User: The target is GTP cyclohydrolase I from Lactobacillaceae: MFQAGYGRYATYGVIAVLPGEIIDSIWHIIDRNLQGVVPLQNMLNFNLGEKEGKLTITFTEADNAAIKITFDLPYSWNEEFPKEVLAYDDGRSQTILLPSEAS

The starting binder is a nanobody: EVQLVESGGGLVQTGGSLRLSCTASGSISDFIFMGWYRQVPGTQYELVAGINSEGSTYYEDSVKGRFTISRDNAKNTLYLQMNSLKPEDTGMYYCAGLLSRAGDVSWGQGTQVTVSS

The two are predicted to dock like this:
Amino acid sequence: MFQAGYGRYATYGVIAVLPGEIIDSIWHIIDRNLQGVVPLQNMLNFNLGEKEGKLTITFTEADNAAIKITFDLPYSWNEEFPKEVLAYDDGRSQTILLPSEAS
Amino acid sequence: EVQLVESGGGLVQTGGSLRLSCTASGSISDFIFMGWYRQVPGTQYELVAGINSEGSTYYEDSVKGRFTISRDNAKNTLYLQMNSLKPEDTGMYYCAGLLSRAGDVSWGQGTQVTVSS
Repeated sequence: MFQAGYGRYATYGVIAVLPGEIIDSIWHIIDRNLQGVVPLQNMLNFNLGEKEGKLTITFTEADNAAIKITFDLPYSWNEEFPKEVLAYDDGRSQTILLPSEAS
Repeated sequence: EVQLVESGGGLVQTGGSLRLSCTASGSISDFIFMGWYRQVPGTQYELVAGINSEGSTYYEDSVKGRFTISRDNAKNTLYLQMNSLKPEDTGMYYCAGLLSRAGDVSWGQGTQVTVSS
């Protein structure tokens, strides 16, 4: 799941609330830090948080507490950022979306 | 760059035990996630057991109750205790860790485990 070379998108809902460089960082985490390190399902969870005024992104996987990995990013925290985004791979394209958009 | 070196592999009979070690050239406490991986030739790597920086552990279903991952920060070593070994556990076992500062994954060179029937 989430192999490079497929079409990658973000929903209008995500683009409205996250800068492009943060969206790009999520794809970088998938490609460089998660692929081949942990099993990836077709829906990934990313929780956005703050540490000392800077953005953190926590990858979690349901049913497995040890697969909880927090990345420190160099971007300032903004209270308007969503608390969670998802990445979905339907086998043809890969999309970053809000939880409200997944149903 | 942190170097990881695995040891402890070998040939063992079904039902036997092995303990794998993975020694780091730097501080093991800098890893936000570490794992043991295995590969049968011609297949993808499979995460067998993992441990995060808080000490929470993950096990692949086929090894639960037989394998135990642990780490010793004083010795800079990650361990995998493998009990009740089966022929299907045969493979090359790799240690890997995700560094908080580097953002990339460090991989060892592997140690062979062969379980005879």

Where does it sit?

Expert: Against the target's helix carrying R32 and N33, the loops around V37 and A66, and the strand through I69 and F71. Numbering is sequential along each chain, with no antibody scheme. All structures and outcomes here are computed, and none is confirmed by experiment.

User: Take the best design so far as the baseline for each variant. What does S56G+D104E do?

Expert: Predicted binding is about unchanged. In CDR2, G56 keeps only a faint contact with target A66. In CDR3, D104's salt bridge to target R32 disappears, and E104 just grazes target N33. Neither original contact seems essential.

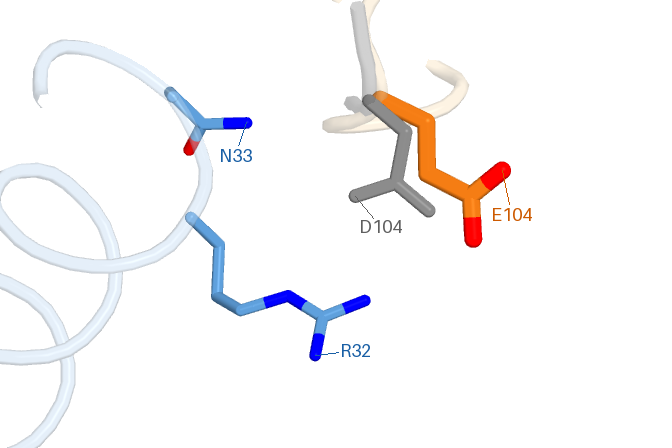
D104E near target R32 and N33, with the old side chain gray, the new one orange and target residues blue. These views use one predicted model apiece and draw its polar contacts as dashes; the description keeps to bonds found in a majority of the models.

User: What about L98F in CDR3?

Expert: Predicted binding is weaker. L98 rests against target N33, I69 and F71, whereas the phenylalanine variant cannot be placed reliably. A rigid ring may be too bulky here.

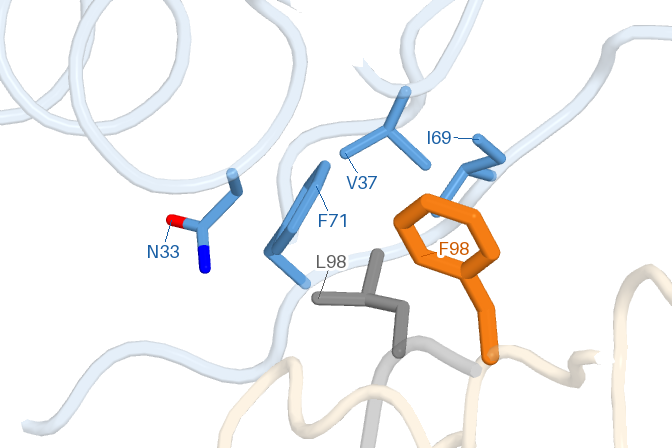
L98F with target N33, V37, I69 and F71.

User: And F33N in CDR1?

Expert: That is a large predicted loss. The binder's F33 covers target V37, V38 and I69, and asparagine leaves the binding mode uncertain. A small amide is probably a poor partner for this hydrophobic patch.

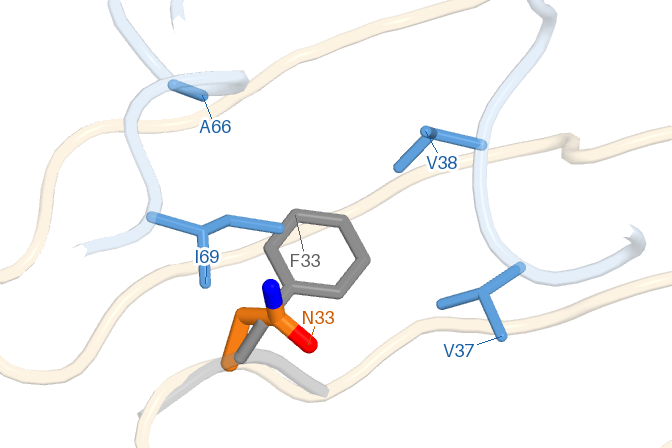
F33N, overlaid on the earlier pose, with target V37, V38 and I69.

User: How does L98F+D104Y fare?

Expert: It is strongly disfavored by the calculation, with no dependable pose. The drop exceeds that of L98F alone, suggesting that tyrosine adds a burden where aspartate paired with target R32.

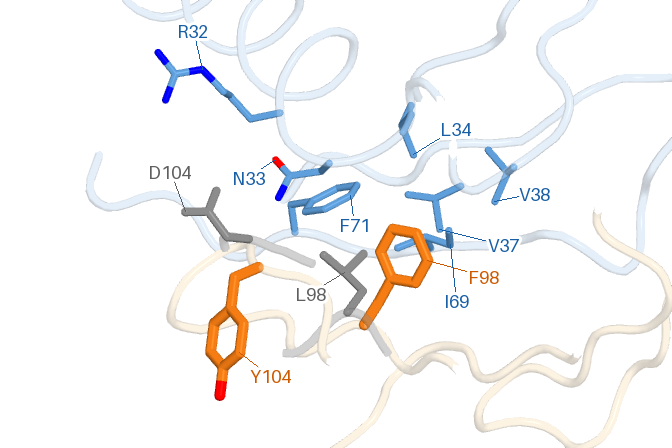
L98F+D104Y with target R32, N33, I69 and F71.

User: What happens with E54A+V105H?

Expert: Predicted binding is much weaker, and the placement becomes doubtful. E54 in CDR2 was only brushing target K68, while V105 in CDR3 lay against target V37. Losing the charge or the nonpolar contact could be responsible.

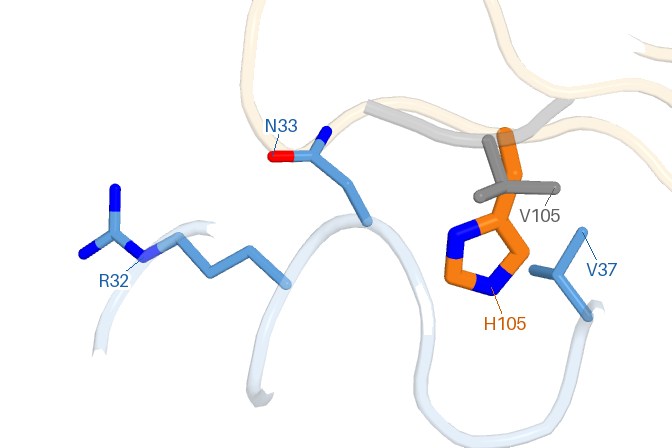
V105H with target R32, N33 and V37.

User: What about Y58K in CDR2?

Expert: The predicted effect is negative. Y58 leans on target N64 and I67, but lysine yields no settled arrangement. A flexible, charged chain may fit this loop poorly.

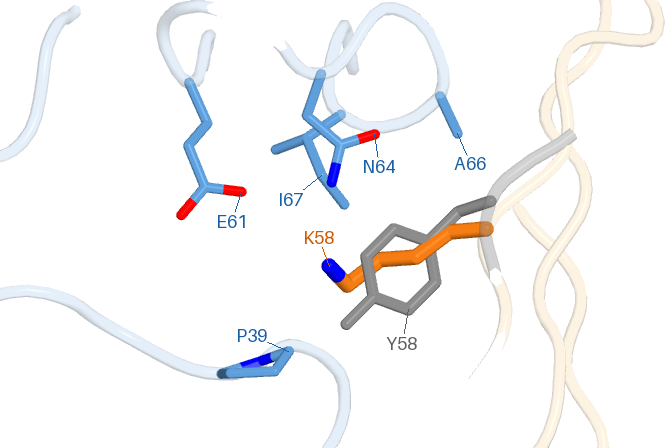
Y58K with target N64, A66 and I67.

User: And N52F+E54Y?

Expert: The pair is predicted to weaken binding sharply, leaving the pose unresolved. Both CDR2 residues skimmed target K68, and N52 also skimmed target A65 and A66. Two rings may crowd that loop, though their effects cannot be separated.

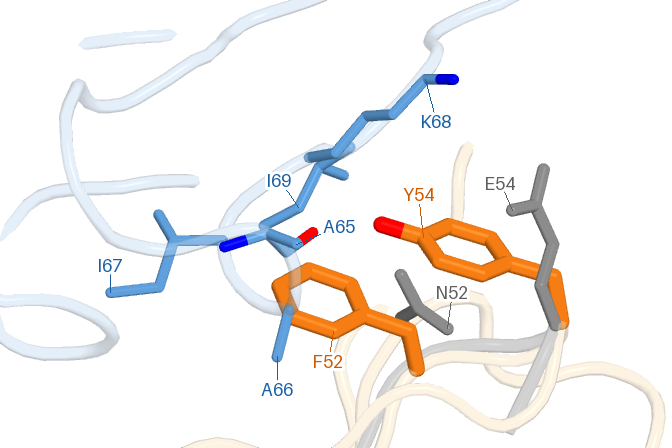
N52F+E54Y, overlaid on the earlier pose, with target A65, A66 and K68.

User: What does V105Y do?

Expert: It gives a predicted loss. Valine sat against target V37, and tyrosine produces no trustworthy pose. Together with the histidine variant, this hints that the position prefers something compact and nonpolar.

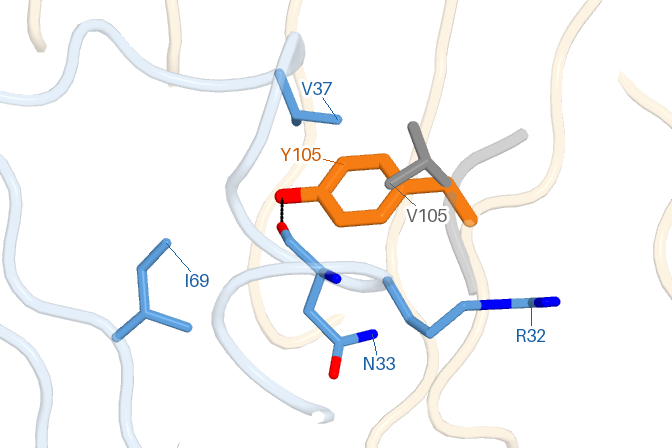
V105Y with target R32, N33 and V37.

User: How about Y58T?

Expert: The predicted effect is neutral, so the baseline stays. Threonine trades the ring's packing on target N64 and I67 for a hydrogen bond to N64 and contact with A66, while binder F33 picks up target I67. These apparently compensate for the ring.

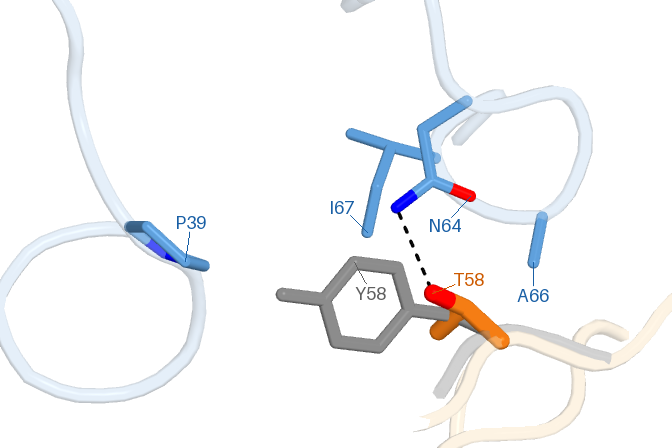
Y58T with target N64, A66 and I67.

User: And S56V+Y58Q?

Expert: Predicted binding is weaker. The originals touched target A66, N64 and I67, but this variant has no clear placement. Glutamine may share lysine's drawback as a long, flexible polar chain, or valine may crowd target A66.

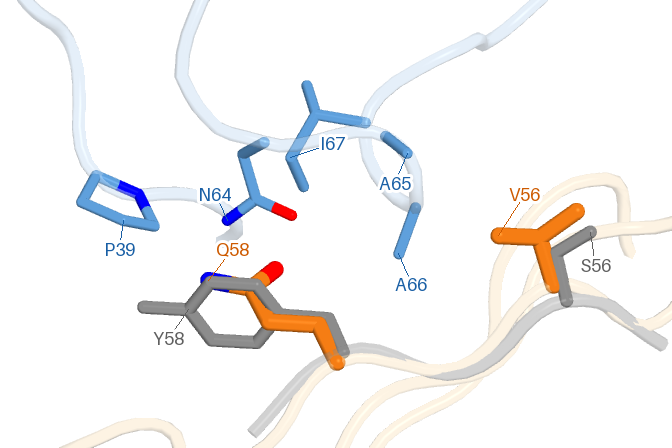
S56V+Y58Q with target N64, A66 and I67.

User: What about S100R+R101S in CDR3?

Expert: This is a predicted gain and becomes the baseline. Neither position had a consistent target contact. Now R100 lies against target D72, and S101 grazes it. Shifting the arginine plausibly lets it reach that acidic residue, despite the like charge of target K51 nearby, but neither swap is tested alone.

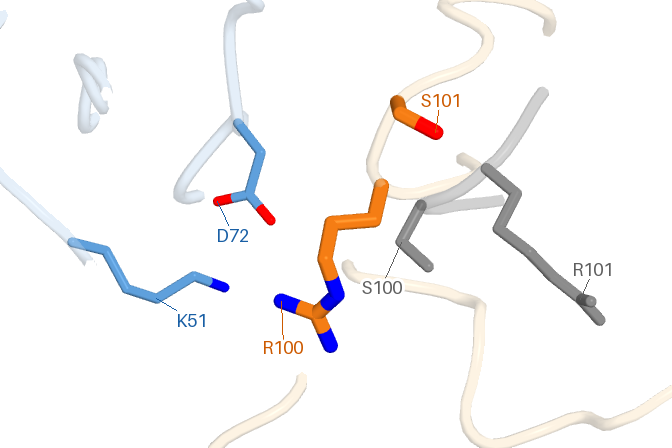
S100R+R101S with target K51 and D72.

User: How does L98Q fare?

Expert: It is disfavored by the calculation. Glutamine hydrogen-bonds to target N33, including its backbone, and keeps target I69 but loses F71. Binder I32 also leaves target F71, and binder F33 leaves target V37. New contacts elsewhere, with target A66, I67 and T70, apparently cannot repay the lost hydrophobic packing.

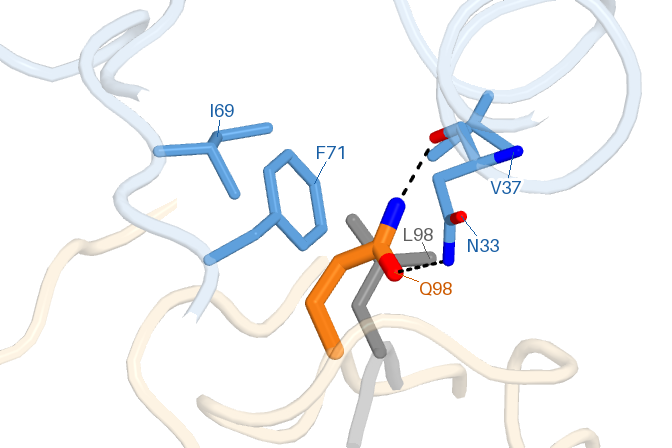
L98Q with target N33, I69 and F71.

User: And E54K?

Expert: The swap is predicted to weaken binding. In the current baseline, E54 forms a salt bridge with target K68, whereas lysine finds no lasting partner. Binder N52 gains a hydrogen bond to target A65's backbone, but the lost charge pairing probably matters more.

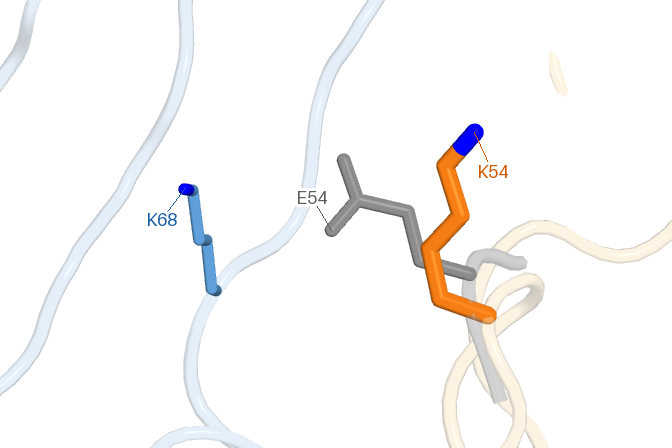
E54K with target K68.

User: What does L98I do?

Expert: Predicted binding is stronger, and the swap joins the baseline. Isoleucine retains target N33, I69 and F71 and adds V37, which binder F33 gives up. Binder A102 also gains target F71. Branching nearer the backbone seems to fill this hydrophobic spot better without adding bulk.

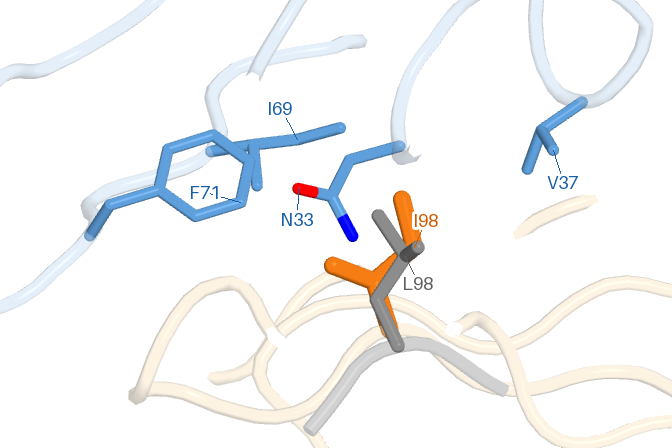
L98I with target N33, V37, I69 and F71.

User: What about N52W?

Expert: The predicted effect is strongly negative. N52 now hydrogen-bonds to target K68's backbone, and tryptophan leaves no credible pose. As in the variant containing N52F, a ring probably lacks room beside this loop.

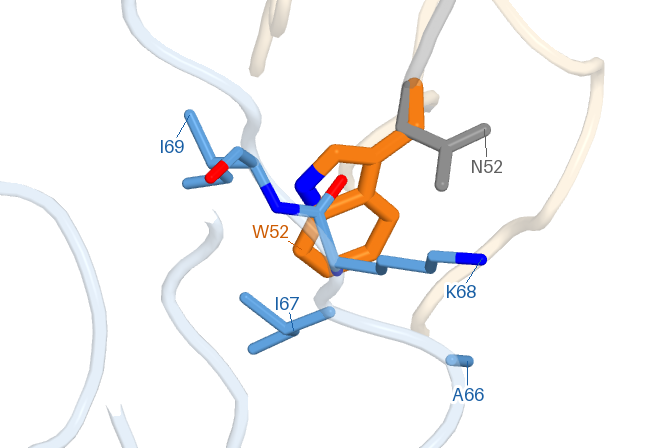
N52W, overlaid on the earlier pose, with target A66, I67 and K68.

User: And F33L?

Expert: Predicted binding is far weaker. The binder's ring rests on target V38 and I69, and with leucine the placement is uncertain. Since asparagine also fares badly, the patch seems to need phenylalanine's broad face as well as its hydrophobicity.

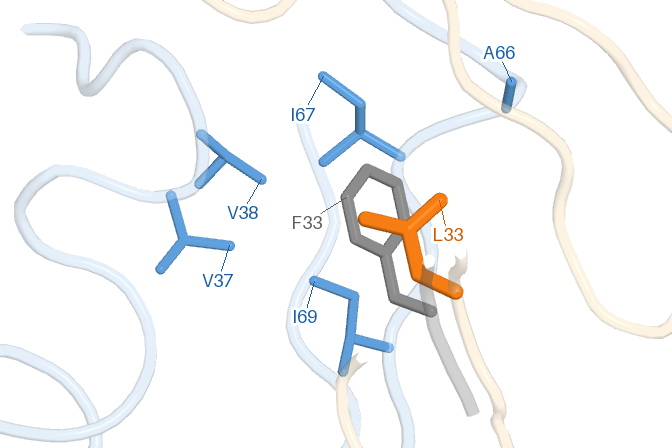
F33L with target V37, V38 and I69.

User: How about I32A in CDR1?

Expert: That is a large predicted gain, and it enters the baseline. The binder's isoleucine pressed on target I69, T70 and F71, while alanine only brushes the first two. Binder Y58 gains target A66. The contacts do not explain so large a change, though removing bulk may let the binder settle better.

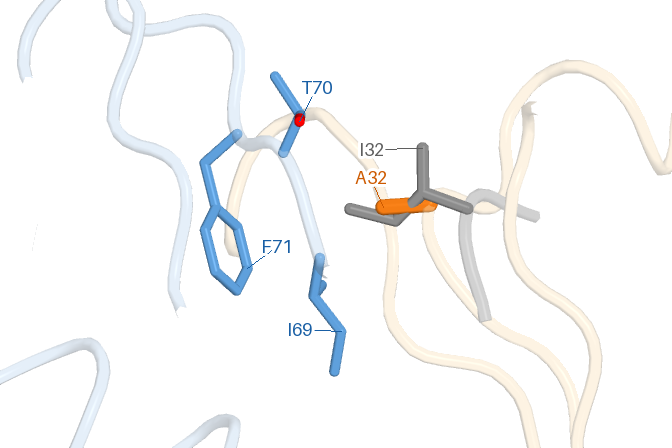
I32A with target I69, T70 and F71.

User: What happens with A102R in CDR3?

Expert: It brings a predicted loss. Arginine keeps alanine's backbone hydrogen bond to target N33 and its contact with F71, and reaches target I29 and L73, while binder Y58 loses target A66. Placing a charge among hydrophobic residues may cost more than the extra packing returns.

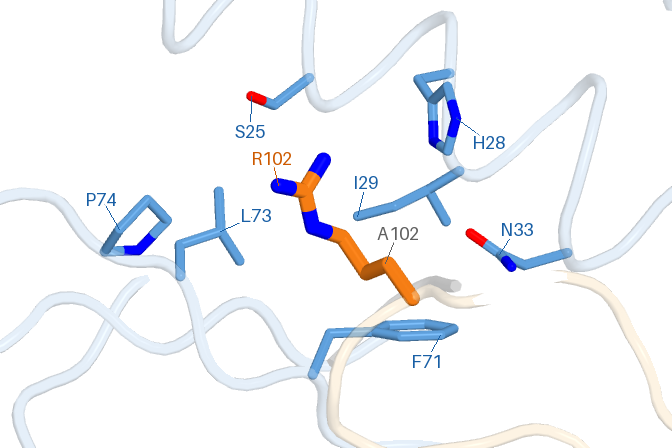
A102R with target I29, N33, F71 and L73.

User: Which design is best overall?

Expert: The one carrying I32A+L98I+S100R+R101S, with a confidently modelled interface and much stronger predicted binding than the start: EVQLVESGGGLVQTGGSLRLSCTASGSISDFAFMGWYRQVPGTQYELVAGINSEGSTYYEDSVKGRFTISRDNAKNTLYLQMNSLKPEDTGMYYCAGILRSAGDVSWGQGTQVTVSS

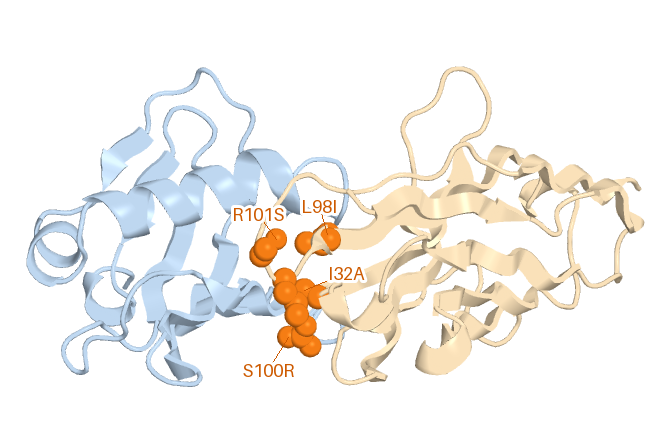
The final complex, with the target pale blue, the binder pale orange and the changed side chains as orange spheres.

User: So what does this target want from a binder?

Expert: The predictions favor a closely fitted hydrophobic core over target V37, V38, I69 and F71. On the binder, that means phenylalanine at 33, isoleucine at 98, valine at 105 and small alanines at 32 and 102. Framework Y37 and L47, never varied, contact target V37 and V38 respectively.

Around that core, they favor polar partners. Binder N52 bonds to target K68's backbone, and binder E54 pairs with its charge. Binder R100, introduced with S101, makes a salt bridge and a backbone hydrogen bond with target D72 in the final model. The backbones of binder A102 and G103 bond to target N33, and binder position 58 accepts tyrosine or threonine.

The predictions argue against replacing binder F33 with leucine or asparagine, putting rings at 52, 98 or 105, making 98 polar, or placing positive charge at 54, 58 or 102. Extra contacts help only when the side chain's shape and chemistry suit the spot.